# Mutations at the interface of a nanobody designed against a TusA family sulfurtransferase

The starting design was a 120-residue nanobody (VHH) set against the strands and neighbouring loops of a bacterial TusA family sulfurtransferase.

Target sequence: MDLTNINPEQLLNTCGLTCPMPLLKTKKFLKGMKEGQILEIHGNDPGSKNDIPAWGNKNGNEFLGMSDIDDGVTRYFIKKG

Starting nanobody: QVQLQESGGGLVQAGGSLRLSCAASGSISSFLQTGWYRQAPGKQRELLASIYRRGQIIYADSVKDRFTISRDNAKNTVYLQINSLKPEDTAVYYCNSFDLYKYGRSEDYWGQGTQVTVSS

Folding the sequences together gives this model.
Amino acid sequence: MDLTNINPEQLLNTCGLTCPMPLLKTKKFLKGMKEGQILEIHGNDPGSKNDIPAWGNKNGNEFLGMSDIDDGVTRYFIKKG
Amino acid sequence: QVQLQESGGGLVQAGGSLRLSCAASGSISSFLQTGWYRQAPGKQRELLASIYRRGQIIYADSVKDRFTISRDNAKNTVYLQINSLKPEDTAVYYCNSFDLYKYGRSEDYWGQGTQVTVSS
Repeated sequence: MDLTNINPEQLLNTCGLTCPMPLLKTKKFLKGMKEGQILEIHGNDPGSKNDIPAWGNKNGNEFLGMSDIDDGVTRYFIKKG
Repeated sequence: QVQLQESGGGLVQAGGSLRLSCAASGSISSFLQTGWYRQAPGKQRELLASIYRRGQIIYADSVKDRFTISRDNAKNTVYLQINSLKPEDTAVYYCNSFDLYKYGRSEDYWGQGTQVTVSS
């Protein structure tokens, strides 16, 4: 995945939370965003690595990609549809 | 606990520049991510720029050609250079850092910020 051209307008930190809370917070946050805005999500819950990408392509949203960074944290990027 | 203090705001004319500083009371090299944000009255707080521990930098599309984030680990300070300022850049500017030990907390520990006011 090429994340070099992704310019998020919002960041949601879900570190310290476990399934299903990272996904639920992501759903809630996206409801308040405008079409076309990109949300960056941080999480350290392994179960969310399947949940967030699978959900992120639904309801008109687009899952743009994910990458692991230090300390067991994963970044996820979703474009609001 | 490390604390962050924003400074460098002020009143500038359109087209002007400011350098904002985010000074930490402790080592910033332990932060996974430090971000600069702004919030104008009645608007949602928005992310402008991030710098990660390993040096990756990400900008919001609206500012990527005008704003530059940088970091000085020896001074425990993260900077935001804001150039070609427009009246719509008027806001309170905040820095915030990712704290892995506090559940959902990096956005919950906001300081007073530094006011930037851009006049025409």

Every structure and outcome described here was computed, and none was measured at the bench. Residues are numbered sequentially along each chain, without an antibody numbering scheme.

The nanobody's framework lay along target residues N7 to L11, with a backbone hydrogen bond between binder L47 and target E9. CDR1 and CDR2 covered the strands bearing target E40, H42, I69 and R75, and binder R53 and R54 formed salt bridges in the acidic patch of target D70 and D71. CDR3 reached target N13, C15 and H42. Each variant was made from, and compared with, the best design so far, called the working design.

## Q33L

Binder Q33, in CDR1, rested against target H42. Replacing it with leucine was expected to hurt. The variant had no reliable pose, but the result suggests that a polar amide suits the edge of this histidine better than a branched hydrocarbon.

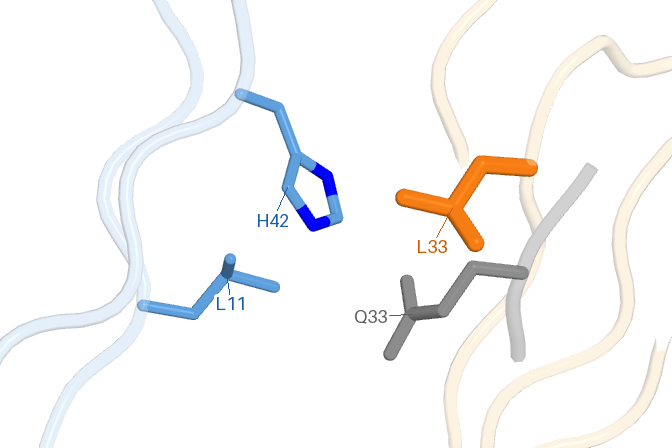
Q33L near target L11 and H42, with the old side chain in gray, the new one in orange and target residues in blue. The close-ups each come from a single predicted structure, whose polar contacts are dashed; the text follows the consensus of the predictions, so the two can differ.

## Y52H and L100G

In CDR2, Y52 hydrogen-bonded to target E40 and H42 and lay against H42, I69 and R75, while L100 in CDR3 touched target C15. Mutating both brought a large predicted loss, and the binder could not be placed with confidence. Histidine shortens the tyrosine's reach and glycine removes the leucine's packing surface, so either could have contributed.

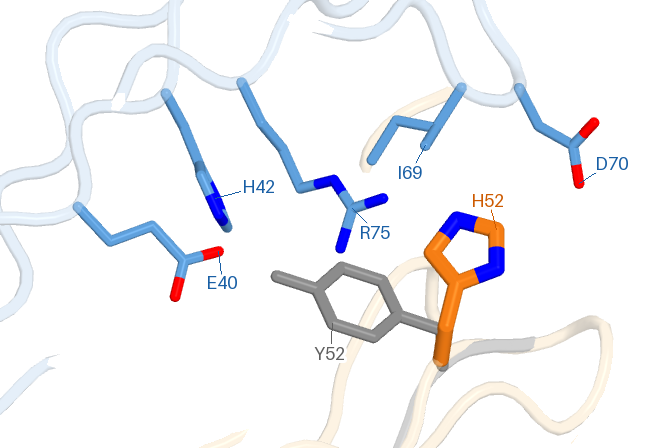
Y52H, overlaid on the earlier pose, with target E40, H42, I69 and R75.

## Y59Q

Y59, in CDR2, only grazed target N7. With glutamine there, the nanobody was expected to be a weaker binder. Its position became uncertain, which so marginal a contact does not explain.

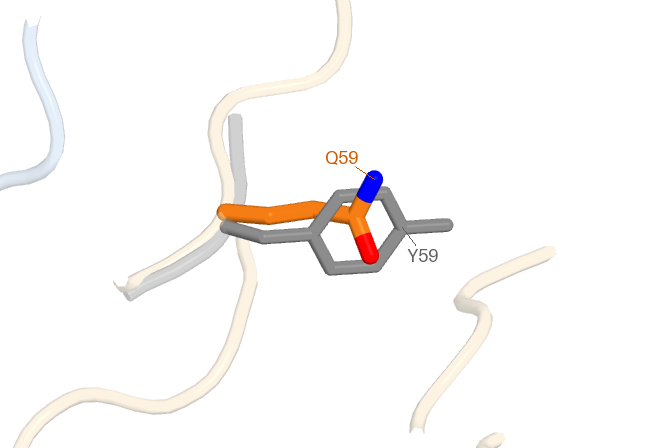
Y59Q, overlaid on the earlier pose, with no target residue close enough to draw.

## L32Y

The CDR1 residue L32 nestled against target I69, D70 and V73. Tyrosine in its place gave a predicted loss. No dependable pose emerged, perhaps because a long, rigid ring fits poorly where a compact aliphatic group had sat.

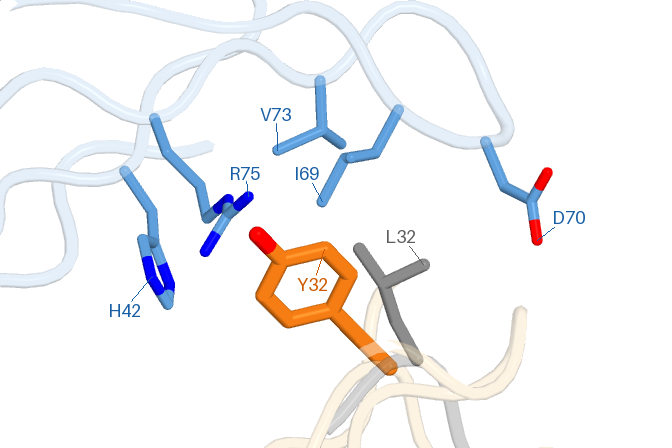
L32Y beside target I69, D70 and V73.

## Y52F, I58L and F98N

This variant altered Y52, with its hydrogen bonds to target E40 and H42; I58 in CDR2, which touched target P8; and F98 in CDR3, which lay on target N13 and H42. The combination was expected to hurt, and left the binding geometry unresolved. Losing the tyrosine hydroxyl or the ring at position 98 could plausibly account for this, although no mutation was isolated.

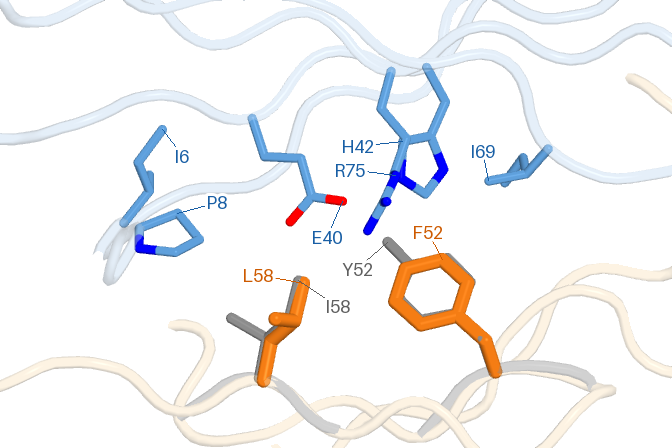
Y52F and I58L, overlaid on the earlier pose, with target P8, E40, H42 and R75.

## L32V, F98L and R105I

L32 contacted target I69, D70 and V73, and F98 target N13 and H42, whereas R105 in CDR3 had no lasting partner. The three mutations together produced a predicted loss. No pose was trustworthy, and the smaller side chains at 32 and 98 may have left gaps.

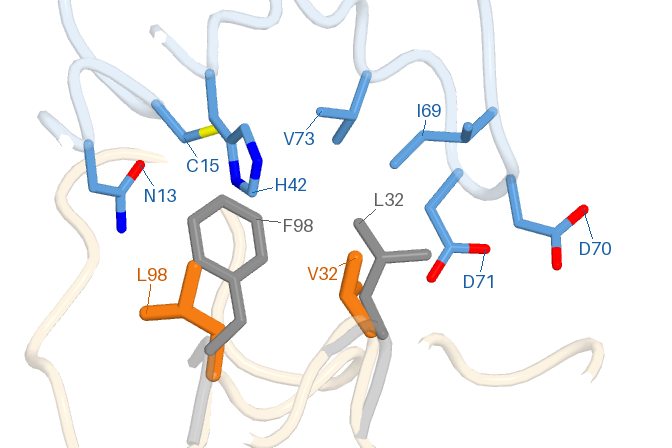
F98L and L32V, overlaid on the earlier pose, with target N13, H42, I69 and V73.

## E107I

E107, in CDR3, made no persistent contact with the target. Exchanging it for isoleucine was expected to help greatly, and the variant became the working design.

I107 made no persistent contact either, but its neighbours did. Binder G104 gained a backbone hydrogen bond to target N44 and binder D108 a hydrogen bond to target N13, although binder D99 came close to the like charge of target D71. The effect was probably indirect: isoleucine may have favored a better-fitting loop shape, and it removed a negative charge from a binder facing an acidic patch.

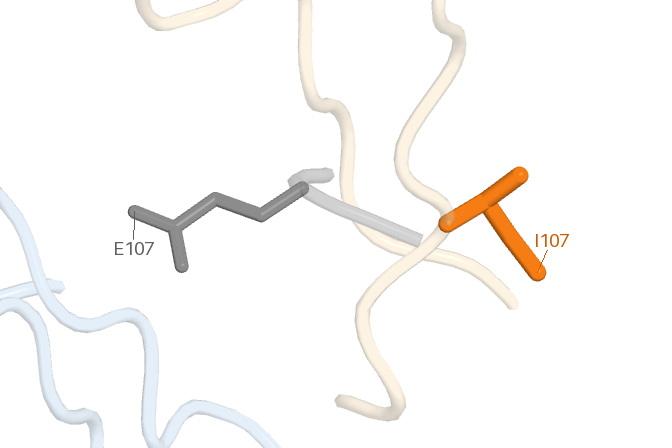
E107I, with the old binder overlaid on the new pose and no target residue close enough to draw.

## Y59I, F98L and D99G

In the new working design, Y59 made a backbone hydrogen bond to target N7, F98 lay on target H42, and D99 sat near target D71. Changing all three was expected to give a much weaker binder.

I59 only brushed target N7, L98 still met target H42, and G99 had no steady partner. Binder I58 slipped from target P8 to N7, and L100 left target C15. New hydrogen bonds, from binder Y52 to target R75 and binder D61 to target N7, evidently did not compensate. Glycine may have loosened CDR3 even as it relieved the repulsion, but the cause cannot be assigned.

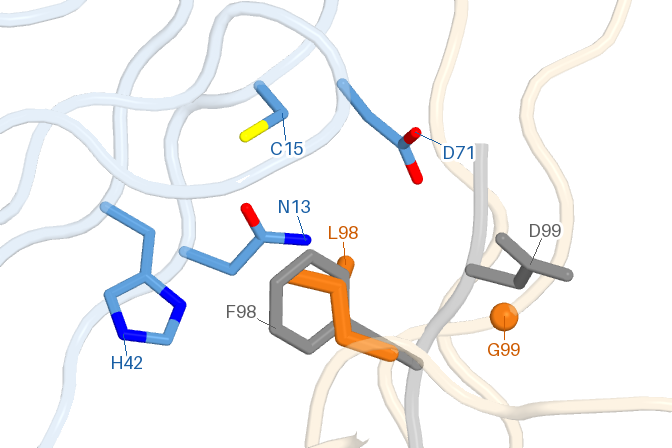
F98L and D99G with target N13, C15, H42 and D71.

## Y59L, D99E and G104T

Y59 and D99 were mutated again, from the same positions beside target N7 and D71, along with G104 in CDR3, whose backbone hydrogen-bonded to target G16 and N44. The result was a predicted gain, and all three mutations were carried forward.

L59 and T104 preserved the backbone bonds, while E99 no longer stayed near target D71. Binder Y103 now leaned on that aspartate, and L47 on target E9. The longer glutamate may have carried its charge clear of the acidic patch, though the credit belongs to the set.

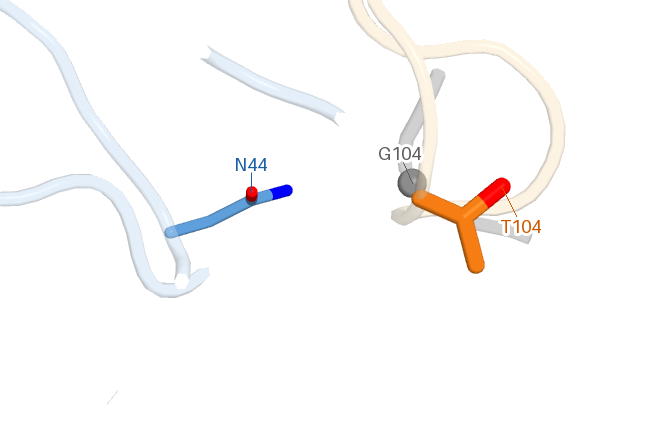
G104T next to target N44.

## L32F, R54K and F98N

L32 now touched target D70 and D71, R54 in CDR2 formed a salt bridge with target D70, and F98 covered target N13 and H42. Their joint replacement was expected to hurt severely. The complex had no well-defined arrangement. Lysine keeps the charge but lacks arginine's broad hydrogen-bonding head; added bulk at 32 and the missing ring at 98 are equally plausible causes.

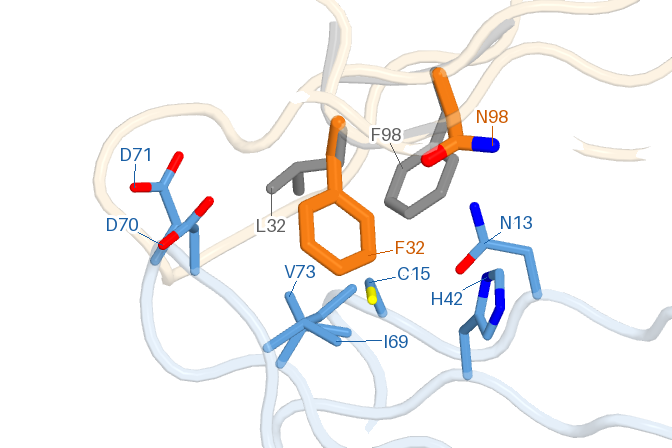
L32F and F98N, overlaid on the earlier pose, with target N13, H42, D70 and D71.

## L59K, R105L and S106L

The backbone of L59 bonded to target N7. In CDR3, R105 skimmed target C15 and G16, and S106 hydrogen-bonded to target N13 while touching C15. A large predicted loss followed these mutations, with no convincing placement of the binder. Leucine cannot replace the serine hydroxyl, which offers one possible explanation.

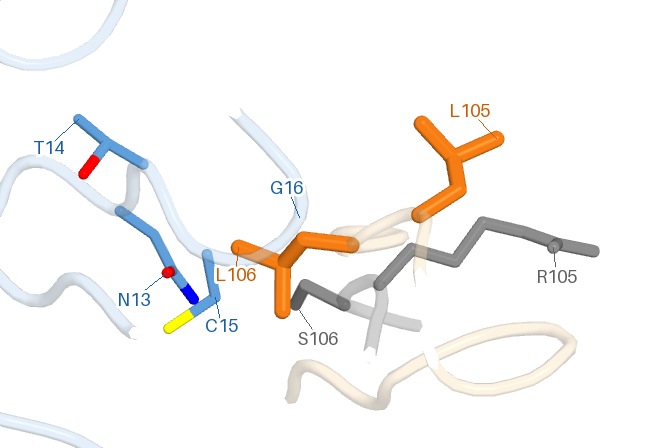
S106L and R105L near target N13, T14, C15 and G16.

## L32F, R53N and F98R

L32 and the CDR2 residue R53 both met the target's acidic patch, R53 through a salt bridge to D71, while F98 rested on target N13 and H42. This variant was expected to be a far weaker binder. Its pose was indeterminate. It gave up a complementary charge and altered two hydrophobic contacts at once, so their effects could not be separated.

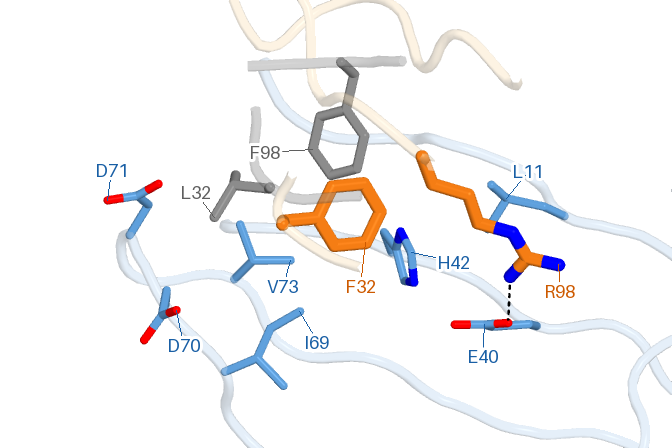
L32F and F98R with target E40, H42, D70 and D71.

## Y52H

Y52, still hydrogen-bonded to target E40 and H42 and pressed against H42, I69 and R75, was this time mutated alone. Histidine brought a large predicted loss. The binder again lacked a reliable pose, so this mutation was sufficient without L100G. The shorter ring probably could not both reach target E40 and cover R75.

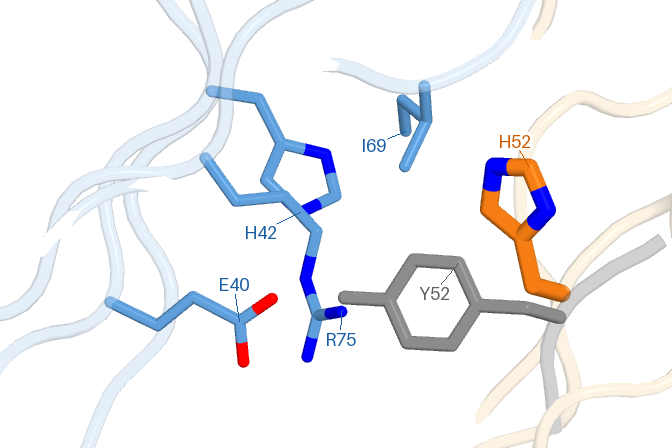
Y52H among target E40, H42, I69 and R75.

## F98V and S106D

Both CDR3 residues contacted target N13, with F98 also touching H42 and S106 touching C15. Valine and aspartate together were expected to hurt badly. No clear pose was found. Valine offers less surface than phenylalanine, and aspartate may have introduced a poorly accommodated charge.

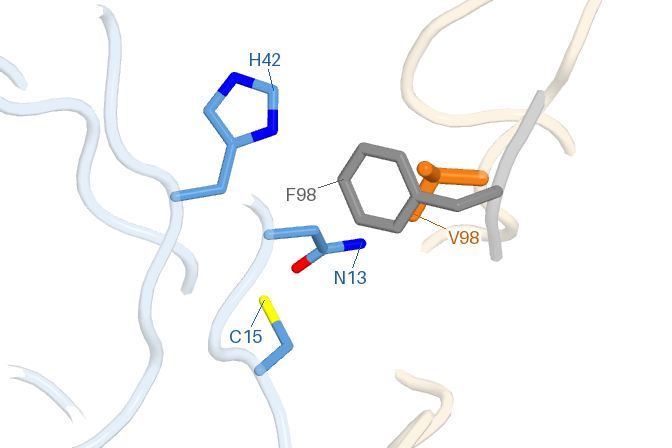
F98V, overlaid on the earlier pose, with target N13, C15 and H42.

## L100Y

L100 lay between target C15 and V73. Tyrosine here was expected to make a much weaker binder.

Y100 kept target V73 but traded C15 for D71. Binder L32 shifted from target D71 to I69 and V73, while L47 lost its packing with target L11, and R53 with target D70. The larger ring seems to have displaced the binder, disturbing contacts well beyond CDR3.

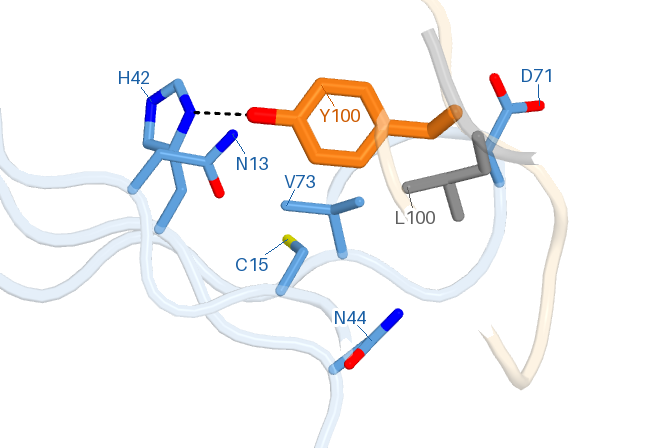
L100Y with target C15, D71 and V73.

## I58H and F98N

I58 sat against target P8, and F98 against target N13 and H42. Making both polar led to a large predicted loss and an uncertain pose. Every variant containing F98N fared poorly, which casts suspicion on that mutation without clearing the histidine.

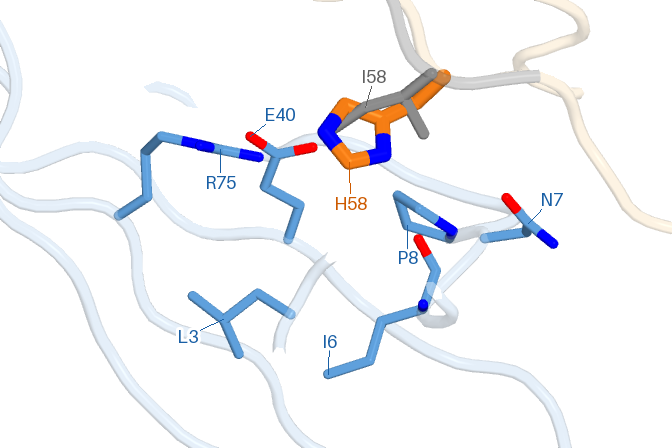
I58H near target L3, I6, N7 and P8.

## L32I and I58K

L32 was in contact with target D70 and D71, and I58 with target P8. The pair of mutations was expected to help greatly, and both were kept.

I32 settled against target I69 and D71. K58 retained target P8, added F77, and hydrogen-bonded to the backbone of target L3 and I6. Lysine plausibly suits this site because its hydrocarbon stem can pack while its amine reaches backbone carbonyls, though its share of the gain was not isolated. Binder L47 also gained packing with target Q10, and D61 a hydrogen bond to target N7. Y52 gave up target H42 and I69 but held E40 and R75.

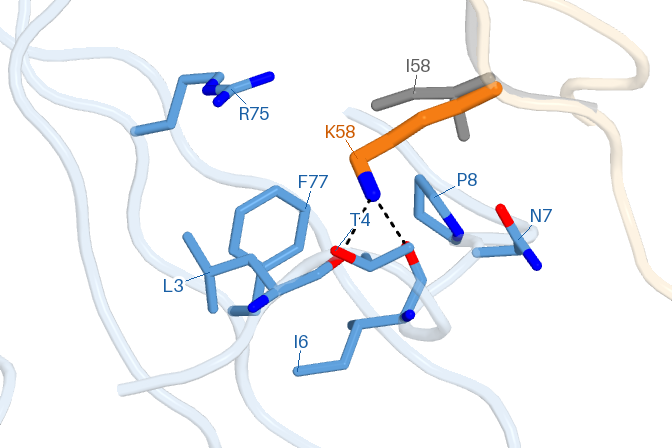
I58K with target L3, I6, P8 and F77.

## The final design and the target's preferences

That last variant was the best overall, combining L32I, I58K, Y59L, D99E, G104T and E107I. Its interface was modelled with confidence, and it was expected to be a much stronger binder than the starting design.

Final nanobody: QVQLQESGGGLVQAGGSLRLSCAASGSISSFIQTGWYRQAPGKQRELLASIYRRGQIKLADSVKDRFTISRDNAKNTVYLQINSLKPEDTAVYYCNSFELYKYTRSIDYWGQGTQVTVSS

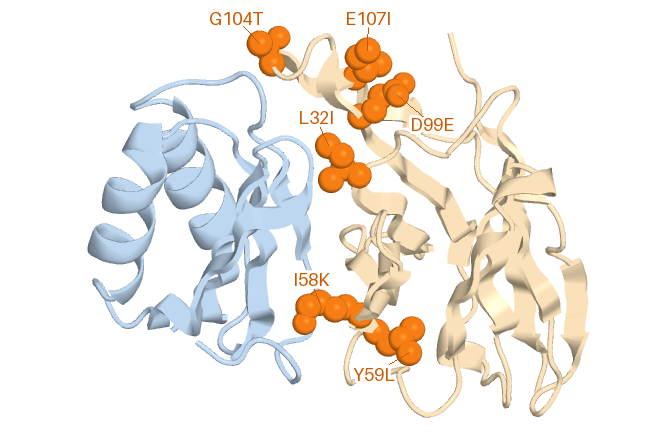
The final complex, with the target in pale blue, the binder in pale orange and side chains that differ from the start as orange spheres.

On the target's strands, the predictions favored binder Y52 against E40 and R75, and binder Q33 and F98 against H42. Support for F98 was indirect, since all its replacements came with other mutations. Around the target's acidic D70 and D71, the best design kept arginines at binder positions 53 and 54 and held position 99's charge away. Medium-sized aliphatic residues were favored at 32 and 100.

Along the target's N-terminal stretch, the favored arrangement used backbone hydrogen bonds from binder R45 and L47 and a long, amine-tipped side chain at 58. In CDR3, it kept S106 and D108 bonded to target N13 and the backbone of 104 bonded to target N44, with isoleucine preferred to glutamate at 107 despite making no steady contact. The predictions argued against tyrosine at 32 or 100, leucine at 33, histidine at 52 and glutamine at 59, and more tentatively against replacing F98 or S106.